Engineer: The target is chorismate mutase, with this sequence: MTAVRGIRGATTVEVDDPEGIVDATGEMLSALIEANGIDPEQVAGAWFTTSPDLHSEFPAVAARRLGWVDVPLICGQEMDVPYANTRSIPRCVRVLILVNTERSQREVHHVYLRGARAIKEELERARSGRLPEPATAVHGPRPSEVH

The starting minibinder is: GIKESQEDLEKLYEAMLKGGLMSKAEARQFKVRMFAKAFVIKSEEFENLIKDAAEKVGAAPSPEAAAKALDEFRKKADKLYEEWRKKKR

In silico complex, binder last:
Amino acid sequence: MTAVRGIRGATTVEVDDPEGIVDATGEMLSALIEANGIDPEQVAGAWFTTSPDLHSEFPAVAARRLGWVDVPLICGQEMDVPYANTRSIPRCVRVLILVNTERSQREVHHVYLRGARAIKEELERARSGRLPEPATAVHGPRPSEVH
Amino acid sequence: GIKESQEDLEKLYEAMLKGGLMSKAEARQFKVRMFAKAFVIKSEEFENLIKDAAEKVGAAPSPEAAAKALDEFRKKADKLYEEWRKKKR
């Protein structure tokens, strides 16, 4: 049965320049495609963010160059939260992709590349019980549990 | 470059369907994955593999010859992709 699933990706860029952003984003998207078998026809939308230190190009350009010409794409800036800056990842591009798929949410594969591998490490520590789960993970009943 | 690879992959896709080598869904997945690999590898060698595969599978005299040509392409493409991945590590 087909459902909408969320797929997350993140990577970093060496410097704030247009080709650097497009190349790093393209690498991330290609890894997501490989890991999940993403077909643009199945993508309901993709949301990109950059950290505040990246603003020379839209990361969505990489998706356009990969042929995602009919996919709704949005680029935005990630929240700048000053008190959390000691754990912030500089020059980071993130993506959330919503796909129509027969896979369950546990079967999709998220991709974290370059300096963004720190995000995966944080999530792994949270699952092992060394750190509290993110606040978003403890919100009210999941939709499948509400009648 | 990359535009020519996209065109060559479209030809390969059509040839795989005409030859009955895989389902339409599988062929679309193959095309999408291979284009994404060409995009990141950015090498003339990989682009030439795609071109050669499109020509050989398209010109194959039988479904068995087409399948063999496709398998040879897969092996060479996998090798180049893994070499690229090792350099990124």

Analyst: All structures and outcomes here are computed predictions rather than measurements, and real binding may differ.

Engineer: The first step is V32S, in the binder's second helix. How does it fare?

Analyst: It ranks higher and becomes the parent sequence, the best design so far, on which the next step builds. The valine rests against target P40, whereas serine hydrogen-bonds to the backbone of target I38 in the same loop. Binder R33 also gains packing against target E34. A small hydroxyl group probably suits this spot because the loop offers an accessible backbone partner.

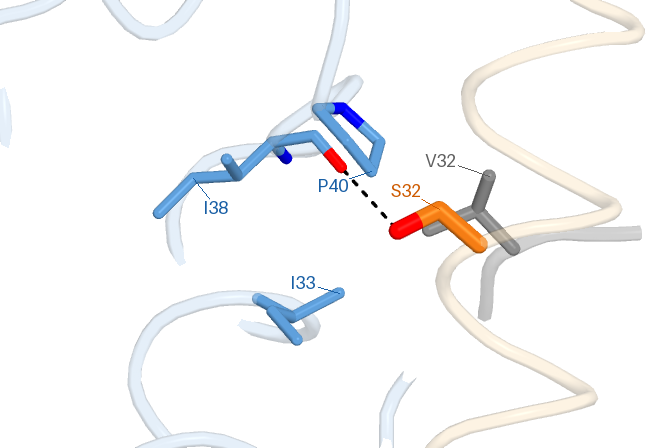
V32S beside target I33, I38 and P40, with the old side chain gray, the new one orange and target residues blue. These views use one predicted model apiece and draw its polar contacts as dashes; the text goes by what most predictions agree on, which may be fewer bonds.

Engineer: What about R33N, one position along?

Analyst: That ranks far lower. The arginine lies against I33 and E34 on a target helix, making a salt bridge with E34 and a hydrogen bond to its backbone. With asparagine, the binder cannot be placed reliably on the target. A short, neutral side chain presumably lacks the reach and charge for that job, and R33 stays.

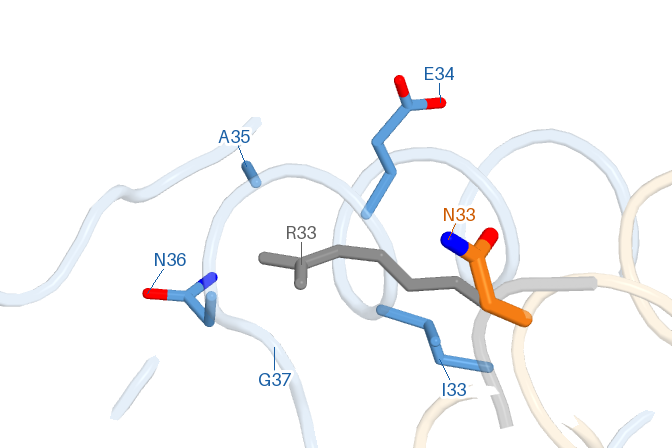
R33N with target I33, E34 and G37 nearby.

Engineer: And R89K, at the binder's C terminus?

Analyst: The ranking is essentially unchanged. Neither arginine nor lysine keeps up a contact with the target from this loop position, and both are positive, which may be why the swap matters so little. The parent sequence keeps R89.

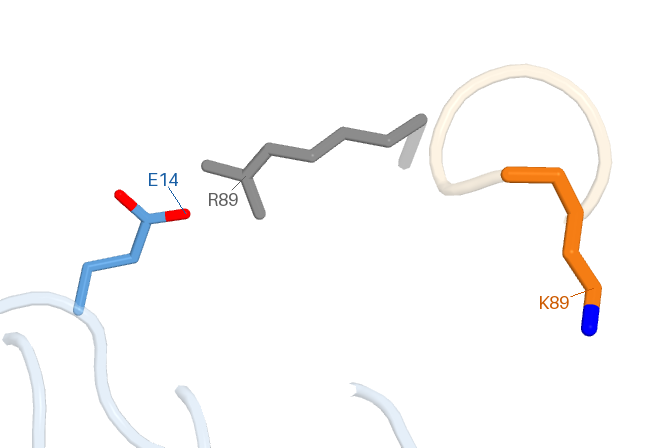
R89K, shown with target E14.

Engineer: What does S32M+R33Y do?

Analyst: The pair ranks far lower and is dropped. It removes both the hydroxyl that bonds to target I38 and the charge that pairs with target E34, and no dependable arrangement of the complex emerges. The effect cannot be divided between the substitutions.

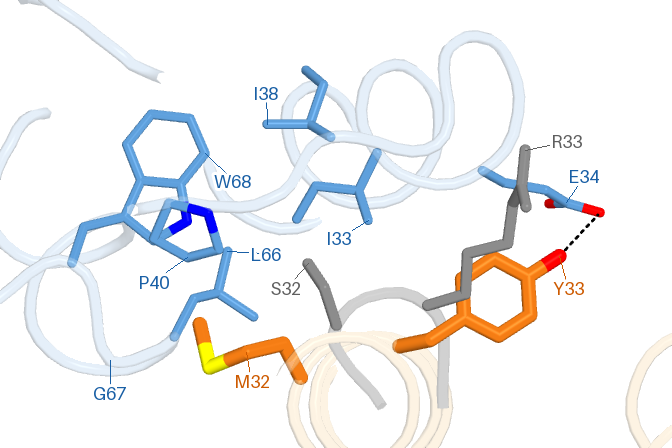
S32M+R33Y among target I33, E34, I38 and P40.

Engineer: How does R33E compare with the parent sequence?

Analyst: It ranks far lower, so it is not kept. Glutamate puts a negative charge where arginine pairs with the negative target E34. Repulsion is plausible, but the binder's placement is too uncertain to show it. Since neutral asparagine also fares badly, losing arginine may be explanation enough.

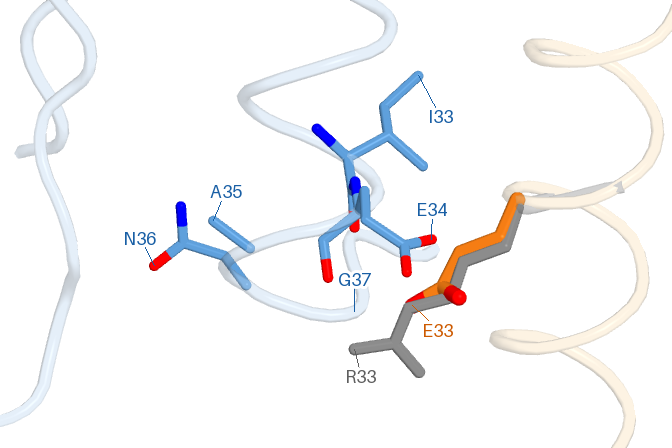
R33E overlaid on the parent sequence's pose, near target I33, E34 and G37.

Engineer: Next is R33W+A36L. Where does it land?

Analyst: Far lower in the ranking, and neither substitution carries forward. Binder A36 sits against S30 and I33 on the target helix, where leucine might be crowded, while tryptophan cannot form the salt bridge with target E34. The prediction settles on no trustworthy complex, so the cause remains open.

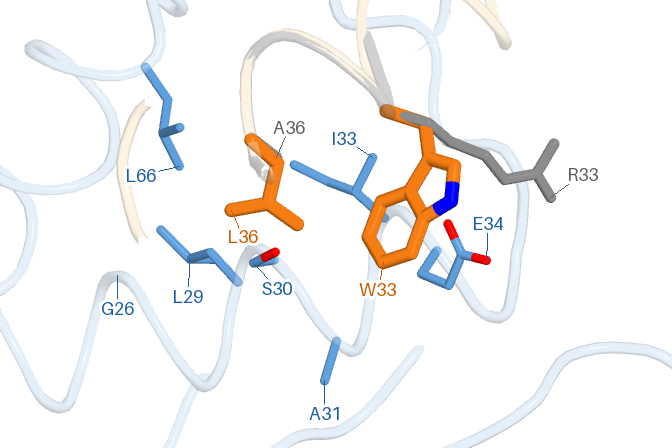
R33W+A36L superimposed on the parent sequence's pose, with target S30, I33 and E34.

Engineer: And R33W alone?

Analyst: This also ranks far lower and is set aside. Even with binder A36 intact, the docking is uncertain, which suggests that a large ring cannot replace arginine's polar contacts with target E34. Tryptophan is sufficient for a large drop, so the previous step says little about leucine at 36.

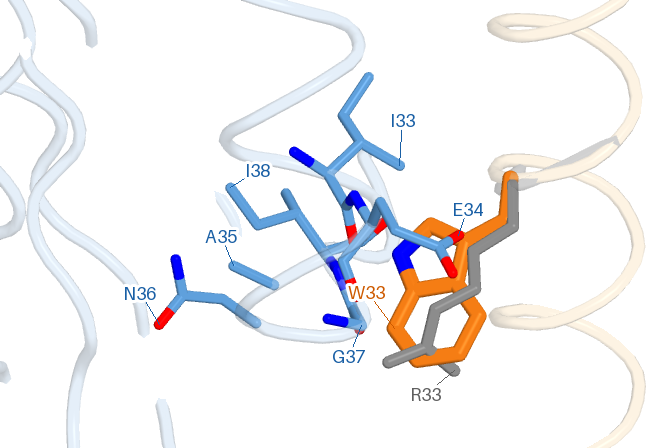
R33W laid over the parent sequence's pose, beside target I33, E34 and I38.

Engineer: What happens with Q29I?

Analyst: It ranks higher, and the parent sequence now carries Q29I+V32S. Glutamine and isoleucine both lie against G37 in the target loop, so the contacts alone do not explain the gain. Glycine has no side chain, and a compact nonpolar residue may cover that stretch of backbone more neatly than a flexible amide.

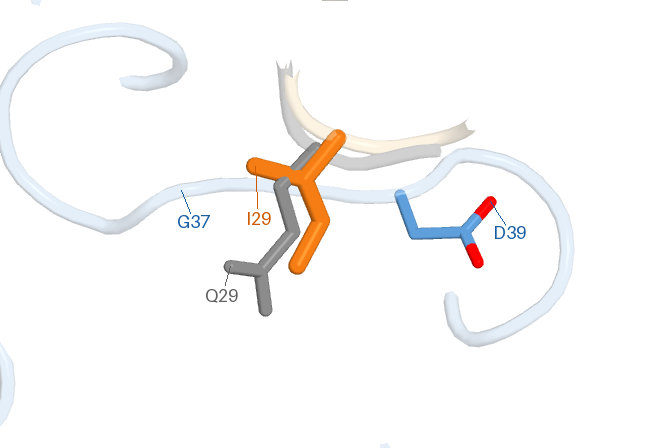
Q29I next to target G37 and D39.

Engineer: Then I29Y, at the same position?

Analyst: Tyrosine ranks far lower, and isoleucine remains. The defined contact with target G37 gives way to a complex with no reliable orientation. The long, rigid ring may be too much to fit against the loop.

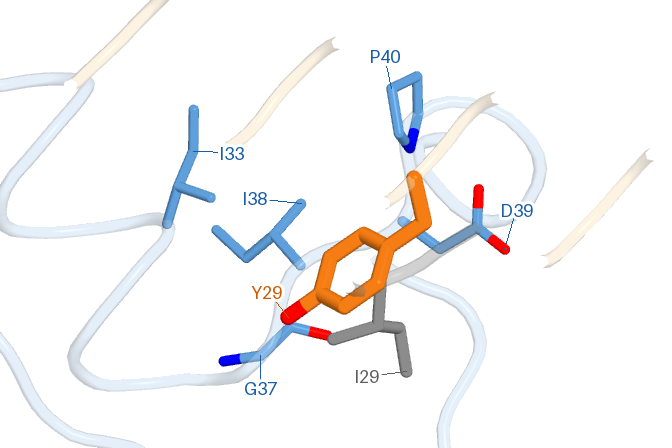
I29Y with target G37, I38, D39 and P40.

Engineer: How does A36Y turn out?

Analyst: It ranks far lower and is discarded. The alanine nestles against target S30 and I33, with its backbone hydrogen-bonded to S30. With tyrosine there, the binder's position becomes doubtful. The likely reason is that the helices approach too closely here to admit an aromatic ring.

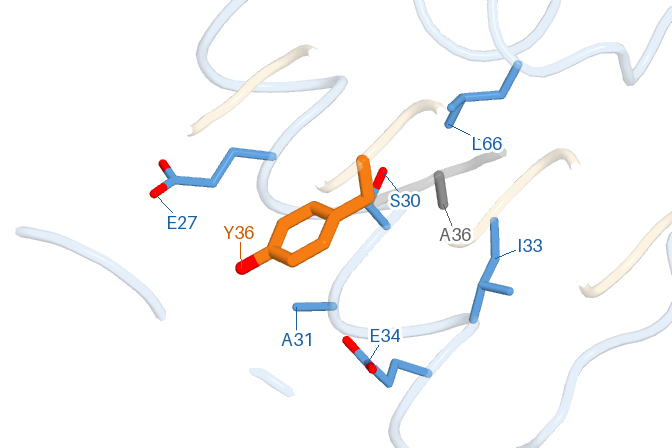
A36Y facing target S30, I33 and E34.

Engineer: What is the result of F39L?

Analyst: It ranks lower, so phenylalanine stays. The ring spans target G26, R65 and L66, bridging neighboring helices. Leucine still meets R65 and L66 but misses G26. Elsewhere, binder A36 loses its hydrogen bond to target S30 and its contact with target I33, although binder S32 picks up target P40. Leucine seems to fill this site less well despite being hydrophobic.

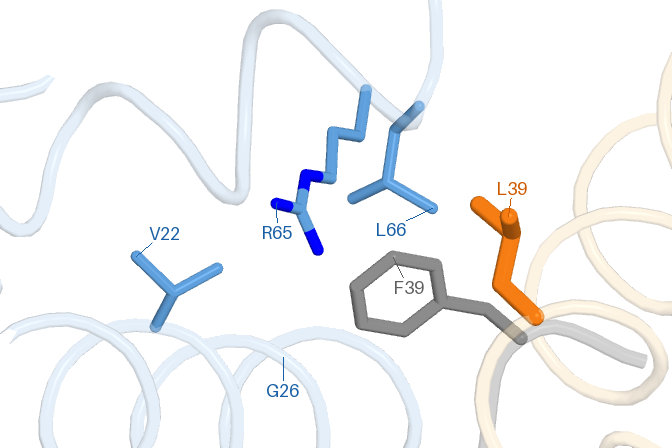
F39L amid target V22, G26, R65 and L66.

Engineer: And K37Y?

Analyst: That variant ranks far lower and is not retained. Lysine forms a salt bridge with target E34, while tyrosine leans on it and makes a hydrogen bond. Binder R33 loses its contact with target I33 and its bond to the E34 backbone, and binder S32 loses its bond to target I38. New contacts appear, from binder S32 to target P40 and from binder W84 to target E27, but they apparently do not make up for the missing charge and hydrogen bonds.

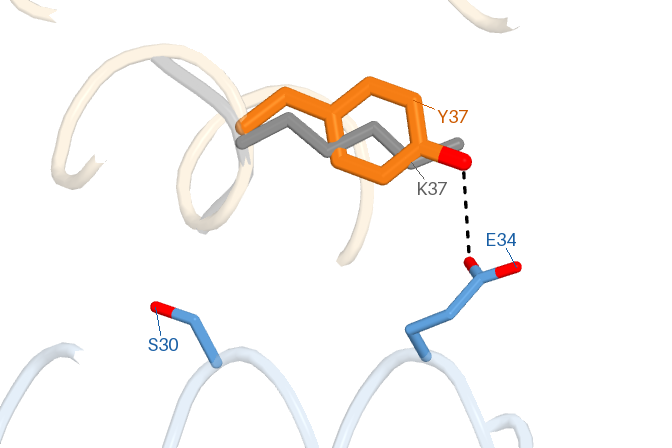
K37Y alongside target S30 and E34.

Engineer: Where does A25H rank?

Analyst: About level with the parent sequence, which keeps A25. Alanine has no lasting contact with the target, and histidine only grazes target D39 and Q42. The position appears to lie at the rim of the interface, where so light a touch adds little.

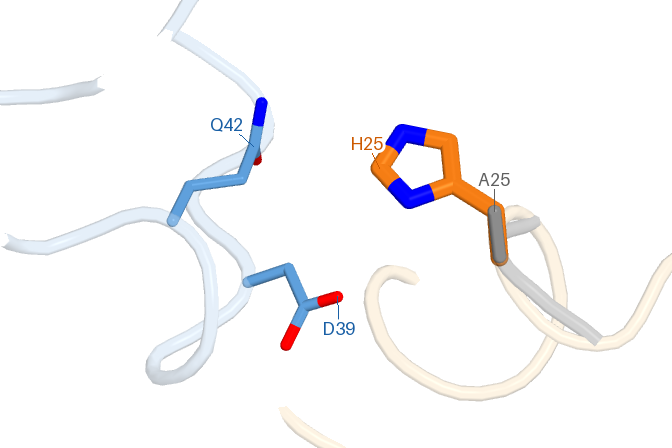
A25H near target D39 and Q42.

Engineer: What about R33M?

Analyst: Methionine ranks far lower, leaving arginine in place. It still lies against target E34, and binder S32 gains a contact with target P40. However, the salt bridge, the hydrogen bond to the E34 backbone and the contact with target I33 are gone. This suggests that a long, flexible chain is not enough without arginine's charged, hydrogen-bonding tip.

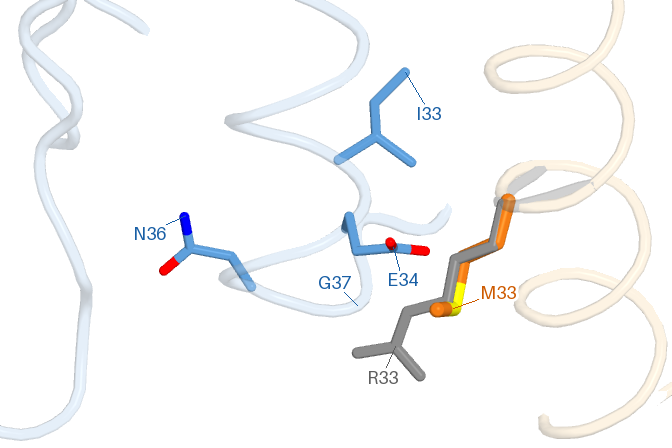
R33M beside target I33, E34, N36 and G37.

Engineer: How does R28Y+R33Y do?

Analyst: Together they rank far lower, and both are dropped. Binder R28 normally lies along the acidic target residues D39 and E41, while R33 engages target E34. With the tyrosines, no credible binding geometry is predicted. Every single substitution at 33 so far causes a large drop, so the effect of R28Y cannot be read from this pair.

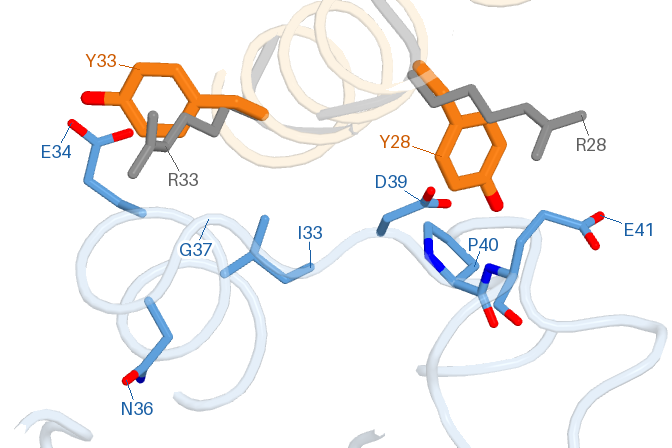
R28Y+R33Y placed onto the parent sequence's pose, with target I33, E34, D39 and E41.

Engineer: And the combination R33N+K37H?

Analyst: It ranks far lower, and the parent sequence stands. The binder's salt-bridge partners for target E34 become a neutral amide and a mostly uncharged ring, and the complex is too uncertain for new contacts to be read. R33N already does this alone, so histidine's share is unknown.

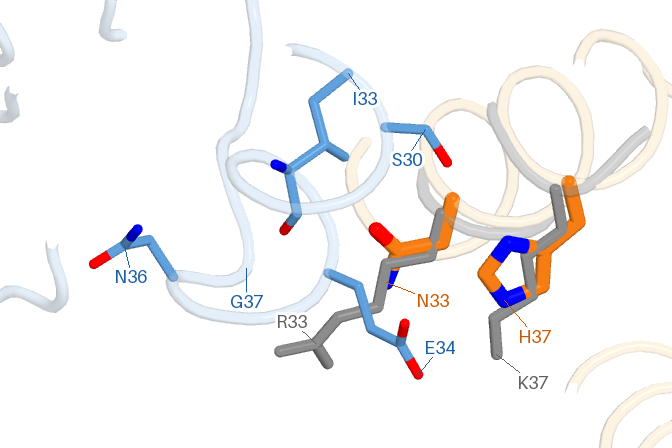
R33N+K37H around target S30, I33 and E34.

Engineer: What comes of I29M+A36N?

Analyst: This pair ranks far lower too and is not adopted. It alters the residues that meet target G37, S30 and I33, and leaves the binder without a well-defined placement. Asparagine may crowd the close approach at 36, as proposed for tyrosine, but methionine could also contribute.

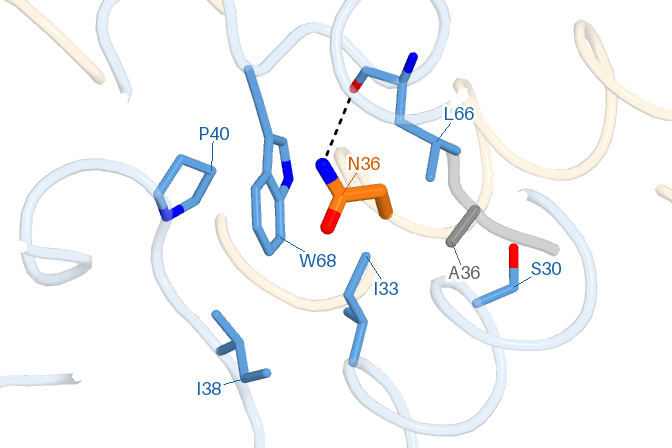
A36N with target S30, I33, I38 and L66.

Engineer: How does F39W fare?

Analyst: It ranks lower, and F39 is kept. Tryptophan retains target G26, R65 and L66 and reaches target V22 as well. Meanwhile, binder R33 loses touch with target I33, and binder V40 with target S30. The larger ring may gain local contact at the expense of the rest of the helix. With leucine also ranking lower, phenylalanine looks like the best fit of the three.

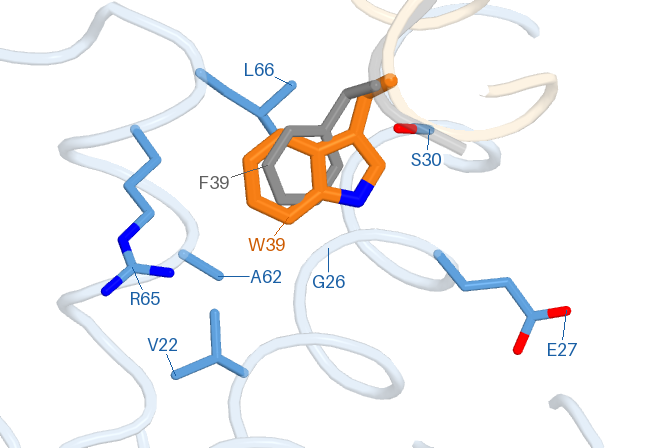
F39W among target V22, G26, R65 and L66.

Engineer: What does F35L+K37R give?

Analyst: It ranks higher and becomes the parent sequence. Leucine takes over phenylalanine's contact with target L66, and arginine preserves lysine's salt bridge with target E34. Binder F39 now reaches target V22, binder Y81 meets target E34, and binder S32 trades its hydrogen bond to target I38 for contact with P40. Binder R33 and V40 lose touch with target I33 and S30, respectively. Keeping the chemistry while changing the shapes may let the helix settle more favorably, but neither substitution can be credited alone.

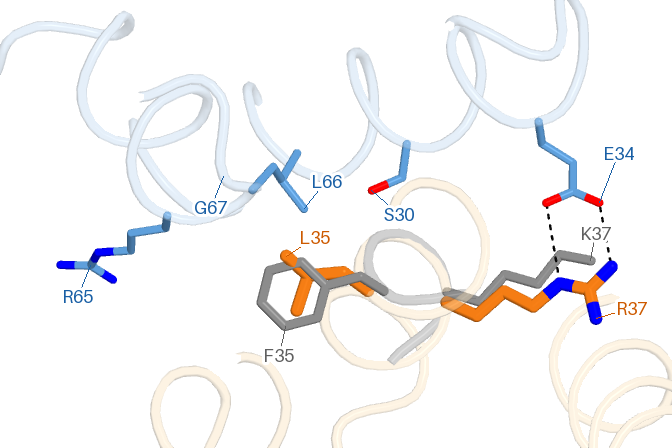
F35L+K37R with target S30, E34, R65 and L66.

Engineer: Which design is best overall?

Analyst: The one carrying Q29I+V32S+F35L+K37R, which ranks far higher than the start and has a confidently predicted interface. Its sequence is: GIKESQEDLEKLYEAMLKGGLMSKAEARIFKSRMLARAFVIKSEEFENLIKDAAEKVGAAPSPEAAAKALDEFRKKADKLYEEWRKKKR

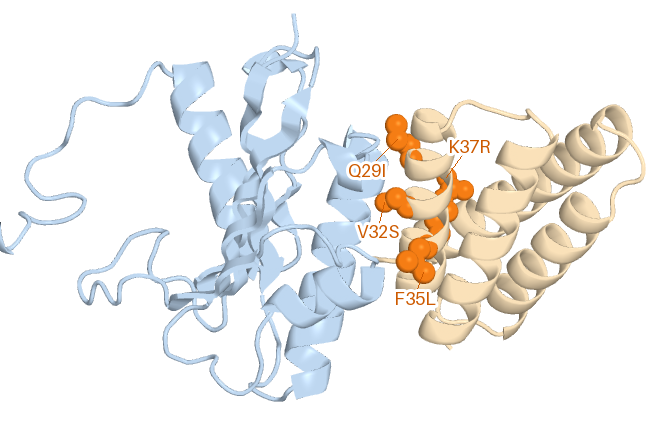
The whole final complex, with the target pale blue, the binder pale orange and side chains that differ from the start as orange spheres.

Engineer: So what does this target want from a binder?

Analyst: The predictions favor a helix that presents positive charge to target E34. Binder position 33 needs arginine, judging by every replacement tried, and 37 does well with lysine or arginine. In the final model, binder R28, K42 and K88 also form salt bridges with target D39, D23 and E27, respectively, though no step isolates their value.

Around those charges, the predictions favor closely fitted side chains on the binder: isoleucine at 29 against target G37, alanine at 36 against target S30 and I33, and phenylalanine at 39 between target G26 and L66. Serine is preferred to valine at 32, perhaps partly for its size, since its hydrogen bond does not persist. Either leucine or phenylalanine at 35 covers target L66, and the swaps tried at 25 and 89 make little difference. The changes to avoid are removing the positive charge at 33 or 37, putting a bulky ring at 29 or 36, and making 39 either smaller or larger.